Student: The target is the C2 domain-containing protein from Gregarina niphandrodes, perhaps only one domain of it: MQLSVTIHSAAGFQKHTGLVDKTDIYVELQCGAQSWRTSVAKDAGSHGSFEETWTFEADPGLSEILIKACDAKHLQSDELLAQGKIHFDQRPGFFYTGEVALQDDKHGREPCIRMTIQCS
The starting binder is a nanobody, numbered straight along its chain: QVQLVESGGGLVQPGGSLRLSCAASGFTINDYRMYWVRQAPGKGPEWLSHMDAGSDTTKYTDSVKGRFTISRDNAKNTLYLQMNSLKPDDTAVYYCVARGTTPSASDYWGQGTQVTVSS

Here is the predicted structure of the unmutated complex.
């Protein structure tokens, strides 16, 4: 079934209170064997805007998307900031829009991704 | 083979209680930070509680504090969630999660158990 997943924004990843945000964020999604990521939003730890959509044919029976928010690094490995999962129903007309809370044990912030999931 | 299997969900009336179990195999749960997470119909996931690796230190989100208790039985390699004073808003699929221990490591998730609180 065709699935459209839009990543609207990311928030709650800032590492330093009250300072200019230097965290460059992208969001990685995995649904079964398929994966995708957003572009990098620069200086986006407190808030990053994406408005990017992944459209793909999902294998029958899949019902969850794994989500990772990462800090893009120059000349080093990217850092995993937070991760989570959202359940969806793979049926025609399924629609979800809202915040997806992630868990970050390192920084104690309340990171979330605002996203929309549609099945057609 | 790493596996988490939740059980103990079901239908319960408001004010009732349930105890969820999460049986782990392929690893020792005491070595991992363990979580309970739920997702209600039409809503995003909510991270409810965790228990730290190797200790009895726990944390709860405000919506369940005082009503839910996370616990661990190392001899059975099983995590529990005691849920008291249940409300219709507690209706959800409940997941057990083991936090990956290295940078880049993915969390391990169970398949979930359904809890329905309805009069």
């Amino acid at each position: 079934m065709q699935l459209s997943v839009t990543i609207h924004s990311a928030a709650g990843f800032q590492k330093h209170t009250g300072l200019v945000d230097k965290t460059d964020i992208y969001v990685e999604l995995q649904c079964g064997a398929q994966s995708w990521r957003t572009s990098v939003a620069k200086d986006a730890g407190s808030h990053g805007s994406f408005e990017e959509t992944w459209t793909f044919e999902a294998d029958p029976g899949l019902s969850e998307i794994l989500i990772k928010a990462c800090d893009a690094k120059h000349l080093q490995s990217d850092e995993l900031l937070a991760q989570g999962k959202i359940h969806f129903d793979q049926r025609p007309g399924f629609f979800y829009t809202g915040e997806v809370a992630l868990q970050d044990d390192k920084h104690g912030r309340e990171p979330c991704i605002r996203m929309t999931i549609q099945c057609s | 083979q790493v596996q988490l299997v939740e059980s103990g969900g079901g239908l319960v009336q408001p004010g009732g209680s349930l105890r969820l179990s999460c049986a782990a195999s392929g690893f020792t749960i005491n070595d991992y930070r363990m979580y309970w997470v739920r997702q209600a119909p039409g809503k995003g996931p909510e991270w409810l509680s965790h228990m730290d690796a190797g200790s009895d230190t726990t944390k709860y989100t405000d919506s369940v504090k005082g009503r839910f208790t996370i616990s661990r039985d190392n001899a059975k390699n099983t995590l529990y969630l005691q849920m008291n004073s249940l409300k219709p808003d507690d209706t959800a699929v409940y997941y057990c999660v083991a936090r990956g221990t290295t940078p880049s490591a993915s969390d391990y998730w169970g398949q979930g158990t359904q809890v329905t609180v309805s009069s």
Where does it sit?

Tutor: Both the poses and the verdicts on binding come from a structure prediction model, not from the bench. In that model, the nanobody covers a patch of strands running from the target's Gln83 to His87 and Tyr96 to Ala101, plus the loop that carries the target's Leu102, Gln103 and Asp105. Three regions of the nanobody do the work. In the first binding loop, Arg33 and Tyr35 reach the target's Asp105. In the third loop, Arg99 pairs with that same aspartate, while Ala105, Ser106 and Asp107 hold the target's Gln83 and Lys68. The framework adds Gln39, Gly44, Pro45, Trp47, Tyr95 and Trp109. This design is the first template, and a step replaces it only if the prediction improves.

Student: The first step puts asparagine in place of Arg33, phenylalanine in place of Tyr35 and arginine in place of Ser104. What do the old residues touch?

Tutor: Arg33 forms a salt bridge with the target's Asp105, Tyr35 hydrogen-bonds to Asp105 and lies on Gln103, and Ser104 only grazes Lys68 and Leu80. Together the changes are predicted to be strongly damaging, so the template stays. The model finds no dependable placement for the variant, so no new contacts can be read. One likely factor is that Arg104 brings positive charge close to the target's Lys68.

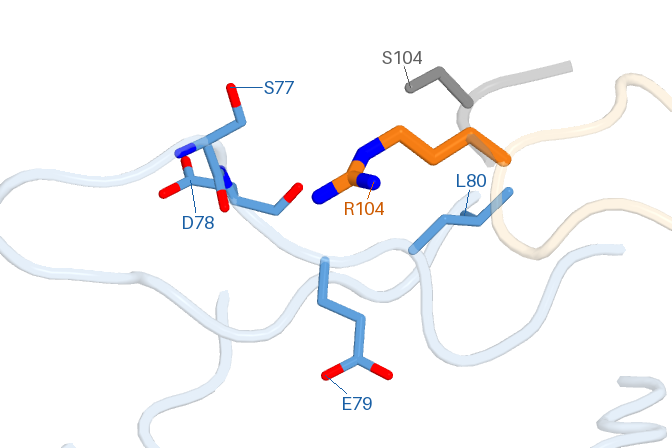
Close-up of arginine in place of Ser104, laid onto the earlier design's pose, near the target's Ser77, Asp78, Glu79 and Leu80, with the old side chain gray, the new one orange and the target blue. These views use one predicted model apiece and draw its polar contacts as dashes; some don't hold up in repeat predictions, and the text doesn't count them.

Student: Next, tyrosine in place of Ser104 and leucine in place of Ser106. Is Ser106 important?

Tutor: It hydrogen-bonds to the target's Lys68, whereas Ser104 makes only that slight contact with Lys68 and Leu80. The pair underperforms badly in silico, and the template is kept. The docking itself becomes uncertain, and the contacts don't show which change is responsible.

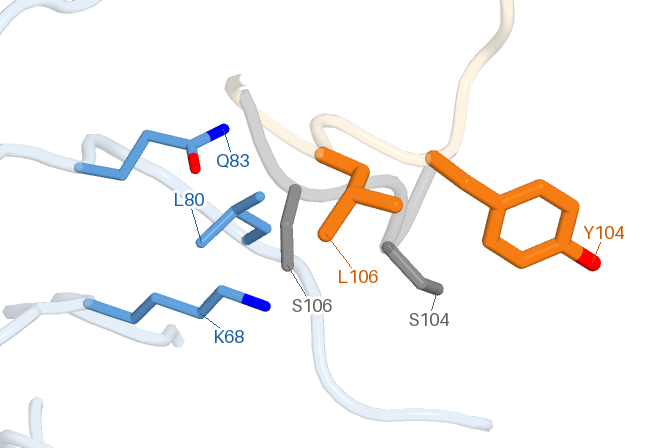
Close-up of tyrosine in place of Ser104 and leucine in place of Ser106, laid onto the earlier design's pose, near the target's Lys68, Leu80 and Gln83.

Student: What about phenylalanine in place of Tyr35, isoleucine in place of Arg99 and serine in place of Ala105?

Tutor: Tyr35 and Arg99 both meet the target's Gln103 and Asp105, Arg99 through a salt bridge to the aspartate. Ala105 uses its backbone to hydrogen-bond to Gln83. This step is predicted to diminish binding severely, and the template is unchanged. No trustworthy interface remains to inspect. Isoleucine carries no charge to answer Asp105, which may be part of the reason.

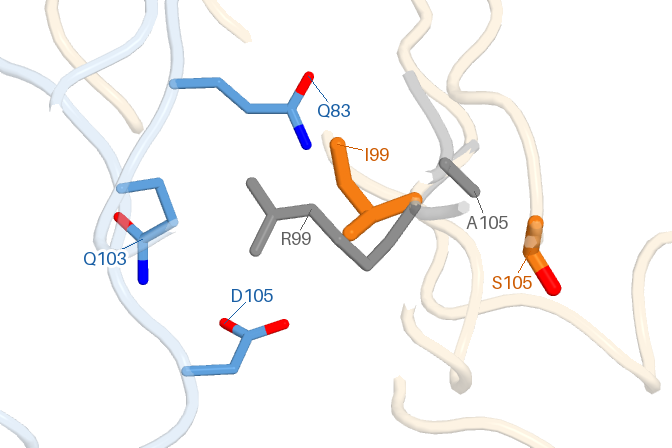
Close-up of isoleucine in place of Arg99 and serine in place of Ala105, laid onto the earlier design's pose, near the target's Gln83, Gln103 and Asp105.

Student: Now asparagine in place of Tyr35 and aspartate in place of Arg99. Both sites face Asp105 again?

Tutor: Yes, Tyr35 by a hydrogen bond and Arg99 by a salt bridge, and both also rest on the target's Gln103. The combination is computed to be highly unfavorable, so it isn't carried forward. The model can't settle on a pose. Aspartate at 99 would set negative charge against negative charge, a plausible source of trouble.

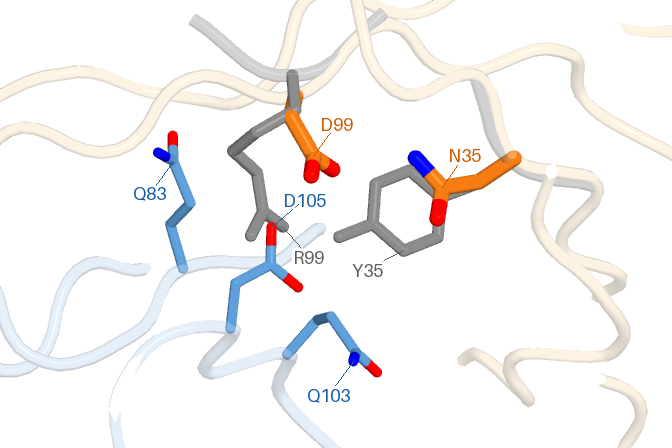
Close-up of aspartate in place of Arg99 and asparagine in place of Tyr35, laid onto the earlier design's pose, near the target's Gln83, Gln103 and Asp105.

Student: Then leucine in place of Tyr35, histidine in place of Arg99 and tyrosine in place of Ser104?

Tutor: The first two again give up contacts with the target's Gln103 and Asp105, while Ser104 has little to lose. Affinity is expected to fall sharply, and the template holds. The variant's position on the target is too uncertain to read. Histidine is smaller than arginine and mostly uncharged at neutral pH, so a weaker pull on Asp105 may contribute.

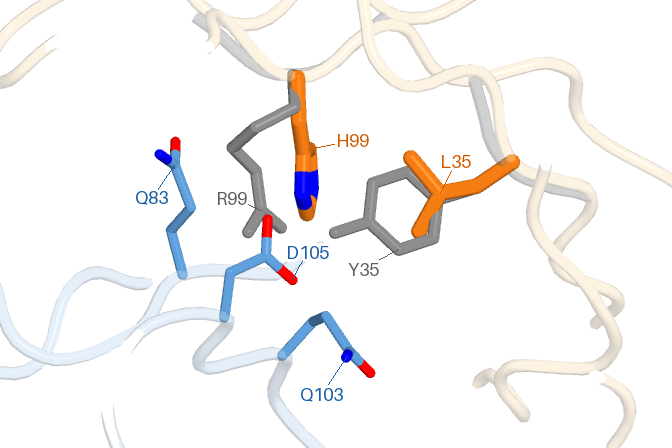
Close-up of histidine in place of Arg99 and leucine in place of Tyr35, laid onto the earlier design's pose, near the target's Gln83, Gln103 and Asp105.

Student: Suppose both arginines go: tyrosine in place of Arg33 and threonine in place of Arg99.

Tutor: Each forms a salt bridge with the target's Asp105, and Arg99 also lies against Gln103. Losing the two together is predicted to be severely damaging, and the template stays. No reliable contacts replace them. Probably the aspartate is left without a positive partner.

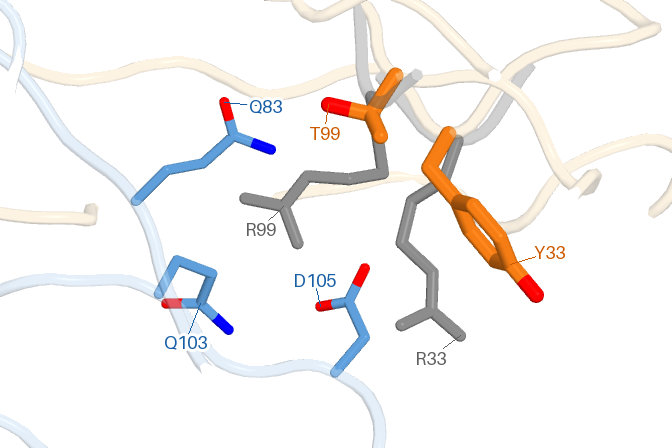
Close-up of tyrosine in place of Arg33 and threonine in place of Arg99, laid onto the earlier design's pose, near the target's Gln83, Gln103 and Asp105.

Student: Lysine in place of Arg99 would keep the charge. It comes with tyrosine in place of Ser104.

Tutor: So a salt bridge to the target's Asp105 remains possible on paper, and Ser104 contributes very little beforehand. Even so, the step falls far below the template in silico and is dropped. The modelled complex loses its definition. Charge alone doesn't account for this, and the contacts offer no clear explanation.

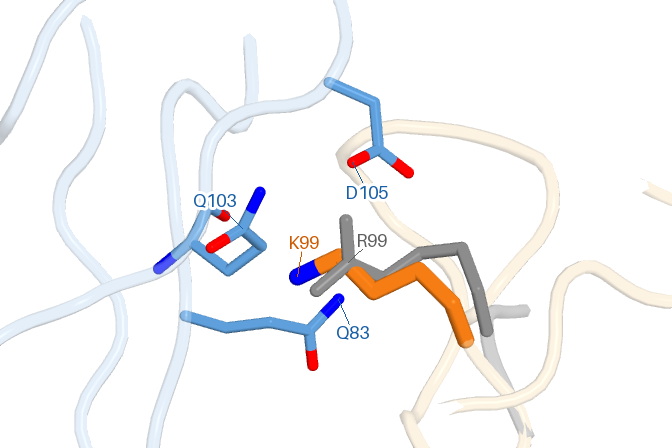
Close-up of lysine in place of Arg99, laid onto the earlier design's pose, near the target's Gln83, Gln103 and Asp105.

Student: The next step leaves the arginines alone: leucine in place of Tyr35, leucine in place of Ala105 and threonine in place of Ser106.

Tutor: Here the old contacts are Tyr35 with the target's Gln103 and Asp105, the backbone of Ala105 with Gln83, and Ser106 with Lys68. The trio is computed to be very unfavorable, and the template survives. Its binding mode can't be assigned. Threonine even keeps serine's hydroxyl, so the cause remains open.

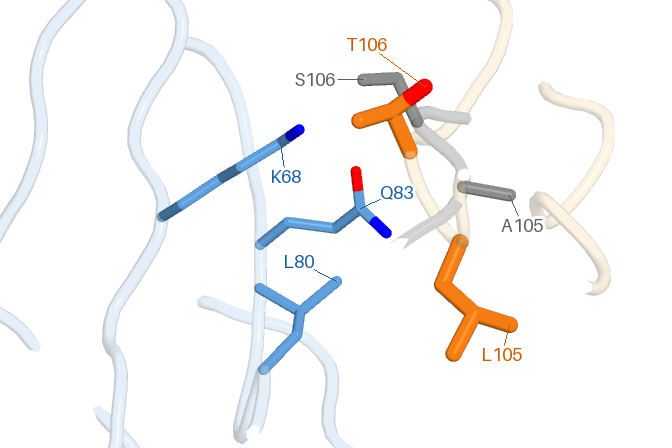
Close-up of leucine in place of Ala105 and threonine in place of Ser106, laid onto the earlier design's pose, near the target's Lys68, Leu80 and Gln83.

Student: How about proline in place of Arg33, isoleucine in place of Tyr35 and histidine in place of Asp107?

Tutor: Asp107 is new to us. It hydrogen-bonds to the target's Gln83 through both backbone and side chain, and packs against it. Arg33 and Tyr35 serve Asp105 as before. A large loss of affinity is expected, so the template remains. The prediction gives no firm placement. Proline restricts the backbone, which may disturb the first loop, but nothing separates the three effects.

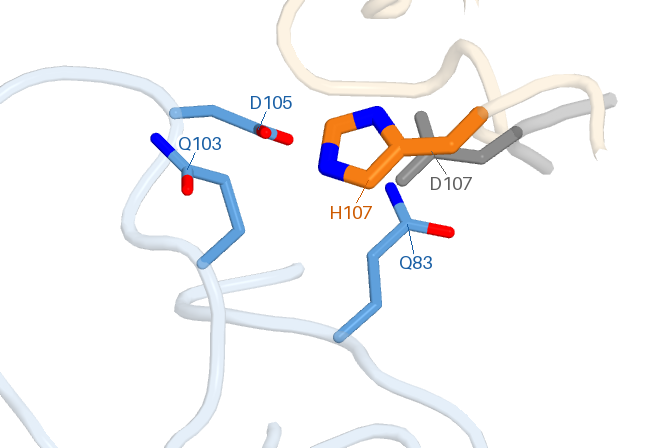
Close-up of histidine in place of Asp107, near the target's Gln83, Gln103 and Asp105.

Student: Aspartate in place of Arg33, with isoleucine in place of Ser106?

Tutor: That exchanges a salt bridge to the target's Asp105 for a matching negative charge, and removes the serine that hydrogen-bonds to Lys68. The pair is predicted to be strongly damaging and goes no further. The model is unsure where the variant sits. Repulsion between the two aspartates is a reasonable suspect.

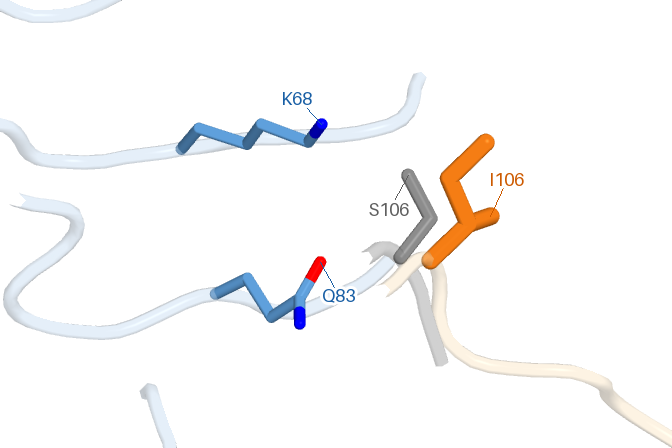
Close-up of isoleucine in place of Ser106, near the target's Lys68 and Gln83.

Student: Serine in place of Arg33, alanine in place of Arg99 and leucine in place of Ser106?

Tutor: Both salt bridges to the target's Asp105 are at stake, along with the hydrogen bond from Ser106 to Lys68. Binding is predicted to diminish greatly, and the template stands. Nothing dependable can be said about new contacts. As when both arginines went before, the lost positive charge probably matters.

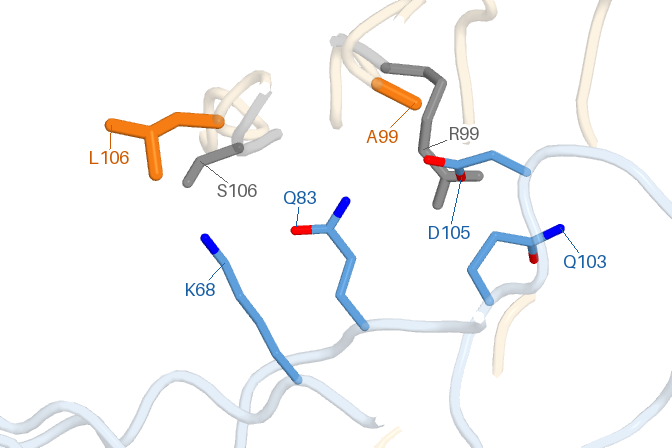
Close-up of alanine in place of Arg99 and leucine in place of Ser106, near the target's Lys68, Gln83, Gln103 and Asp105.

Student: And aspartate in place of Arg99, threonine in place of Ser106 and isoleucine in place of Asp107?

Tutor: Arg99 holds the target's Asp105 and Gln103, Ser106 holds Lys68, and Asp107 holds Gln83. The set underperforms by a wide margin in silico, leaving the template in place. The interface can't be resolved. Acid facing acid at Asp105 is again a likely contributor, though three contacts are disturbed at once.

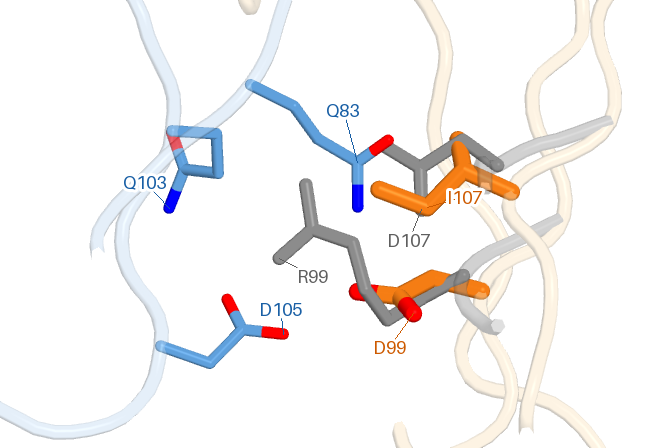
Close-up of aspartate in place of Arg99 and isoleucine in place of Asp107, laid onto the earlier design's pose, near the target's Gln83, Gln103 and Asp105.

Student: Next come valine in place of Arg33 and tryptophan in place of Tyr35, so only the first loop changes.

Tutor: Both old residues reach the target's Asp105, and Tyr35 also covers Gln103. The step is computed to be highly unfavorable, so the template is retained. The predicted pose isn't credible enough to interpret. Valine's side chain can neither pair with Asp105 nor hydrogen-bond to it, which may explain part of the loss.

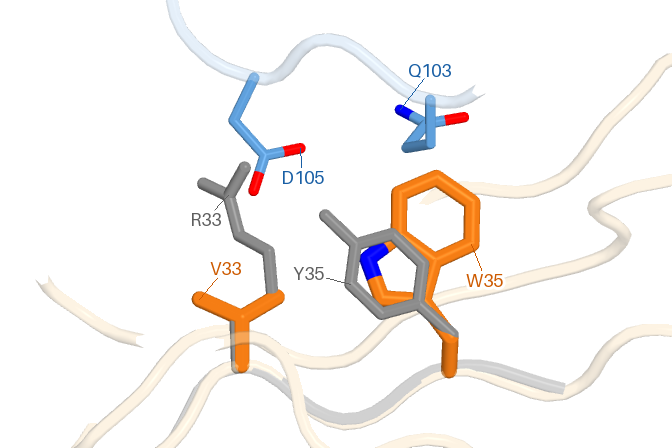
Close-up of tryptophan in place of Tyr35 and valine in place of Arg33, laid onto the earlier design's pose, near the target's Gln103 and Asp105.

Student: Now arginine in place of Tyr35, tyrosine in place of Ser104 and tryptophan in place of Ser106.

Tutor: Tyr35 touches the target's Gln103 and Asp105, Ser104 does almost nothing, and Ser106 bonds to Lys68. This combination is predicted to be advantageous and becomes the new template. Arg35 gains a salt bridge with Asp105. Tyr104 hydrogen-bonds to the target's Tyr26 and Glu28, contacts Lys68 through its backbone and packs on Cys70. Trp106 spreads over Glu28, Gln30, Leu66, Ile67 and Lys68, with a hydrogen bond to Gln30. Elsewhere, Gly44 loses its bond to Tyr96 and Trp47 its contact with Leu102. The larger aromatic surface probably helps, but the three shares can't be separated.

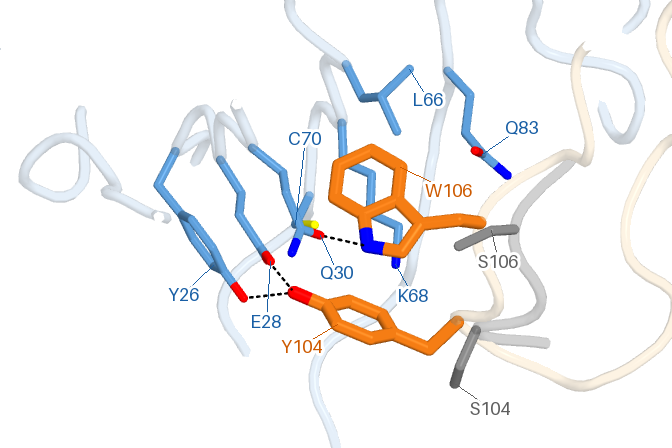
Close-up of tryptophan in place of Ser106 and tyrosine in place of Ser104, near the target's Tyr26, Glu28, Gln30, Leu66, Lys68, Cys70 and Gln83.

Student: From that template, aspartate in place of Arg33 and lysine in place of Tyr104?

Tutor: Arg33 still pairs with the target's Asp105, and Tyr104 has the contacts just described. The step is predicted to be damaging, though the complex stays readable, and the template is kept. Asp33 makes no steady contact, and Lys104 retains only the backbone hydrogen bond to Lys68. Both changes bring like charges together, a probable handicap.

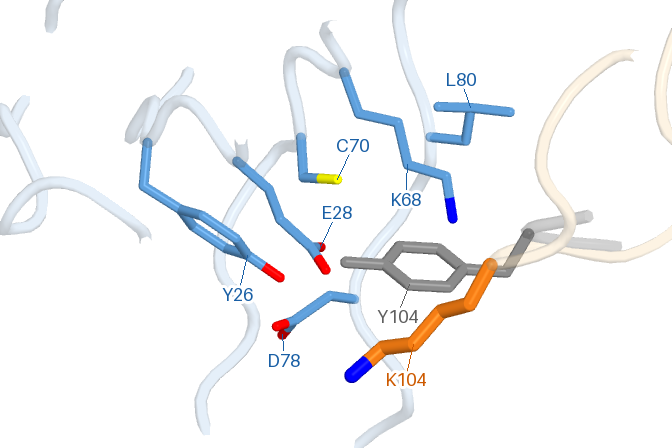
Close-up of lysine in place of Tyr104, near the target's Tyr26, Glu28, Lys68, Cys70, Asp78 and Leu80.

Student: Then asparagine in place of Arg33 and methionine in place of Arg35. Doesn't that discard two salt bridges?

Tutor: It does, both to the target's Asp105, and Arg35 also rests on Gln103. Yet the pair outperforms the template in silico and replaces it. Asn33 hydrogen-bonds to Asp105, Met35 keeps the packing on Gln103, and Arg99 still supplies a salt bridge. Gly44 and Trp47 regain their contacts with Tyr96 and Leu102. Perhaps three arginines around one aspartate repel each other, so fewer suffice.

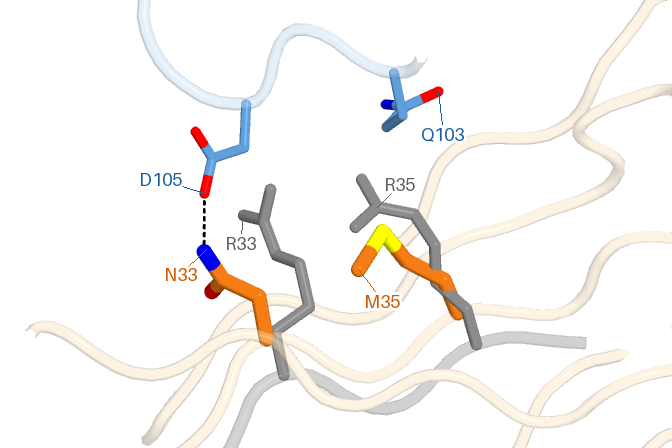
Close-up of methionine in place of Arg35 and asparagine in place of Arg33, near the target's Gln103 and Asp105.

Student: Tyrosine in place of Arg99, serine in place of Ala105 and asparagine in place of Asp107?

Tutor: Arg99 now hydrogen-bonds to the backbone of the target's Gln103 as well as pairing with Asp105. Ala105 and Asp107 both hold Gln83. The trio is predicted to be severely damaging, and the template stays. Confidence in the docking collapses. Tyrosine can't supply arginine's positive charge, a likely weakness with no other arginine beside Asp105.

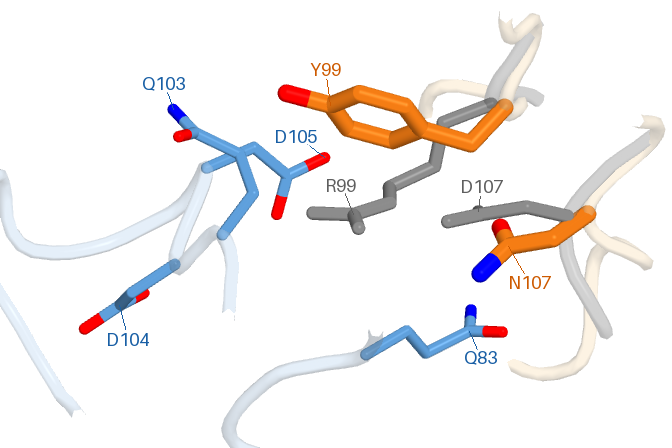
Close-up of tyrosine in place of Arg99 and asparagine in place of Asp107, laid onto the earlier design's pose, near the target's Gln83, Gln103, Asp104 and Asp105.

Student: And leucine in place of Arg99 with aspartate in place of Ala105?

Tutor: The same arginine contacts are lost, and Ala105 gives its backbone bond to the target's Gln83. Affinity is expected to drop heavily, so the template is unchanged. The model offers no secure pose. Uncharged leucine probably leaves the target's Asp105 unanswered, though the new acid at 105 may also matter.

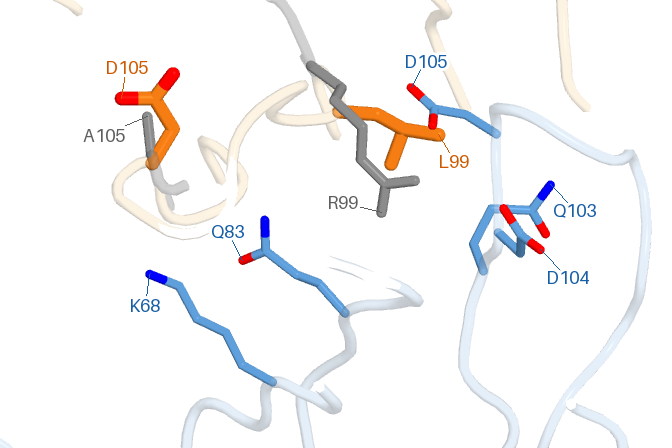
Close-up of leucine in place of Arg99 and aspartate in place of Ala105, near the target's Lys68, Gln83, Gln103, Asp104 and Asp105.

Student: So which design finishes best?

Tutor: The one with Asn33, Met35, Tyr104 and Trp106. It is predicted to bind far better than the start, with a confidently modelled interface, though real binding is untested.
Final design: QVQLVESGGGLVQPGGSLRLSCAASGFTINDYNMMWVRQAPGKGPEWLSHMDAGSDTTKYTDSVKGRFTISRDNAKNTLYLQMNSLKPDDTAVYYCVARGTTPYAWDYWGQGTQVTVSS

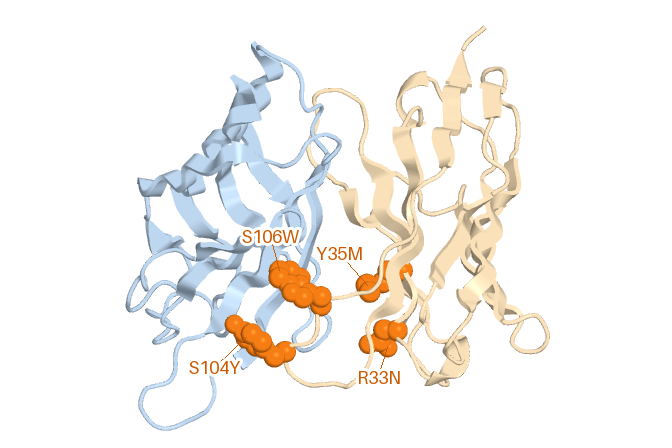
The whole final complex, with the target pale blue, the binder pale orange and the side chains that differ from the start shown as orange spheres.

Student: What does this target want from a binder?

Tutor: The predictions favor one well-kept positive charge at the target's Asp105. Arg99 provides it, and every replacement tried there, even lysine, coincides with a large predicted loss, though always alongside other changes. Around it, position 33 favors a small polar residue such as asparagine, while aspartate does poorly in both backgrounds tried. Position 35 favors something that covers the target's Gln103. Methionine does so in the final design and arginine in the one before, while the other replacements fail only in company, so none is ruled out.

Along the strands, the predictions favor aromatic side chains: Tyr104 near the target's Tyr26, Glu28 and Cys70, and Trp106 across Gln30, Leu66, Ile67 and Lys68. Tyr104 also appears in failed combinations, so it doesn't guarantee success. Added positive charge at 104, near Lys68, is best avoided.

Ala105 and Asp107 are best left alone, since they hold the target's Gln83 and every step that alters either one fares badly, again never in isolation. The framework contacts from Gln39, Gly44, Pro45, Trp47, Tyr95 and Trp109 are never changed here, so keeping them is the cautious choice, not a tested one.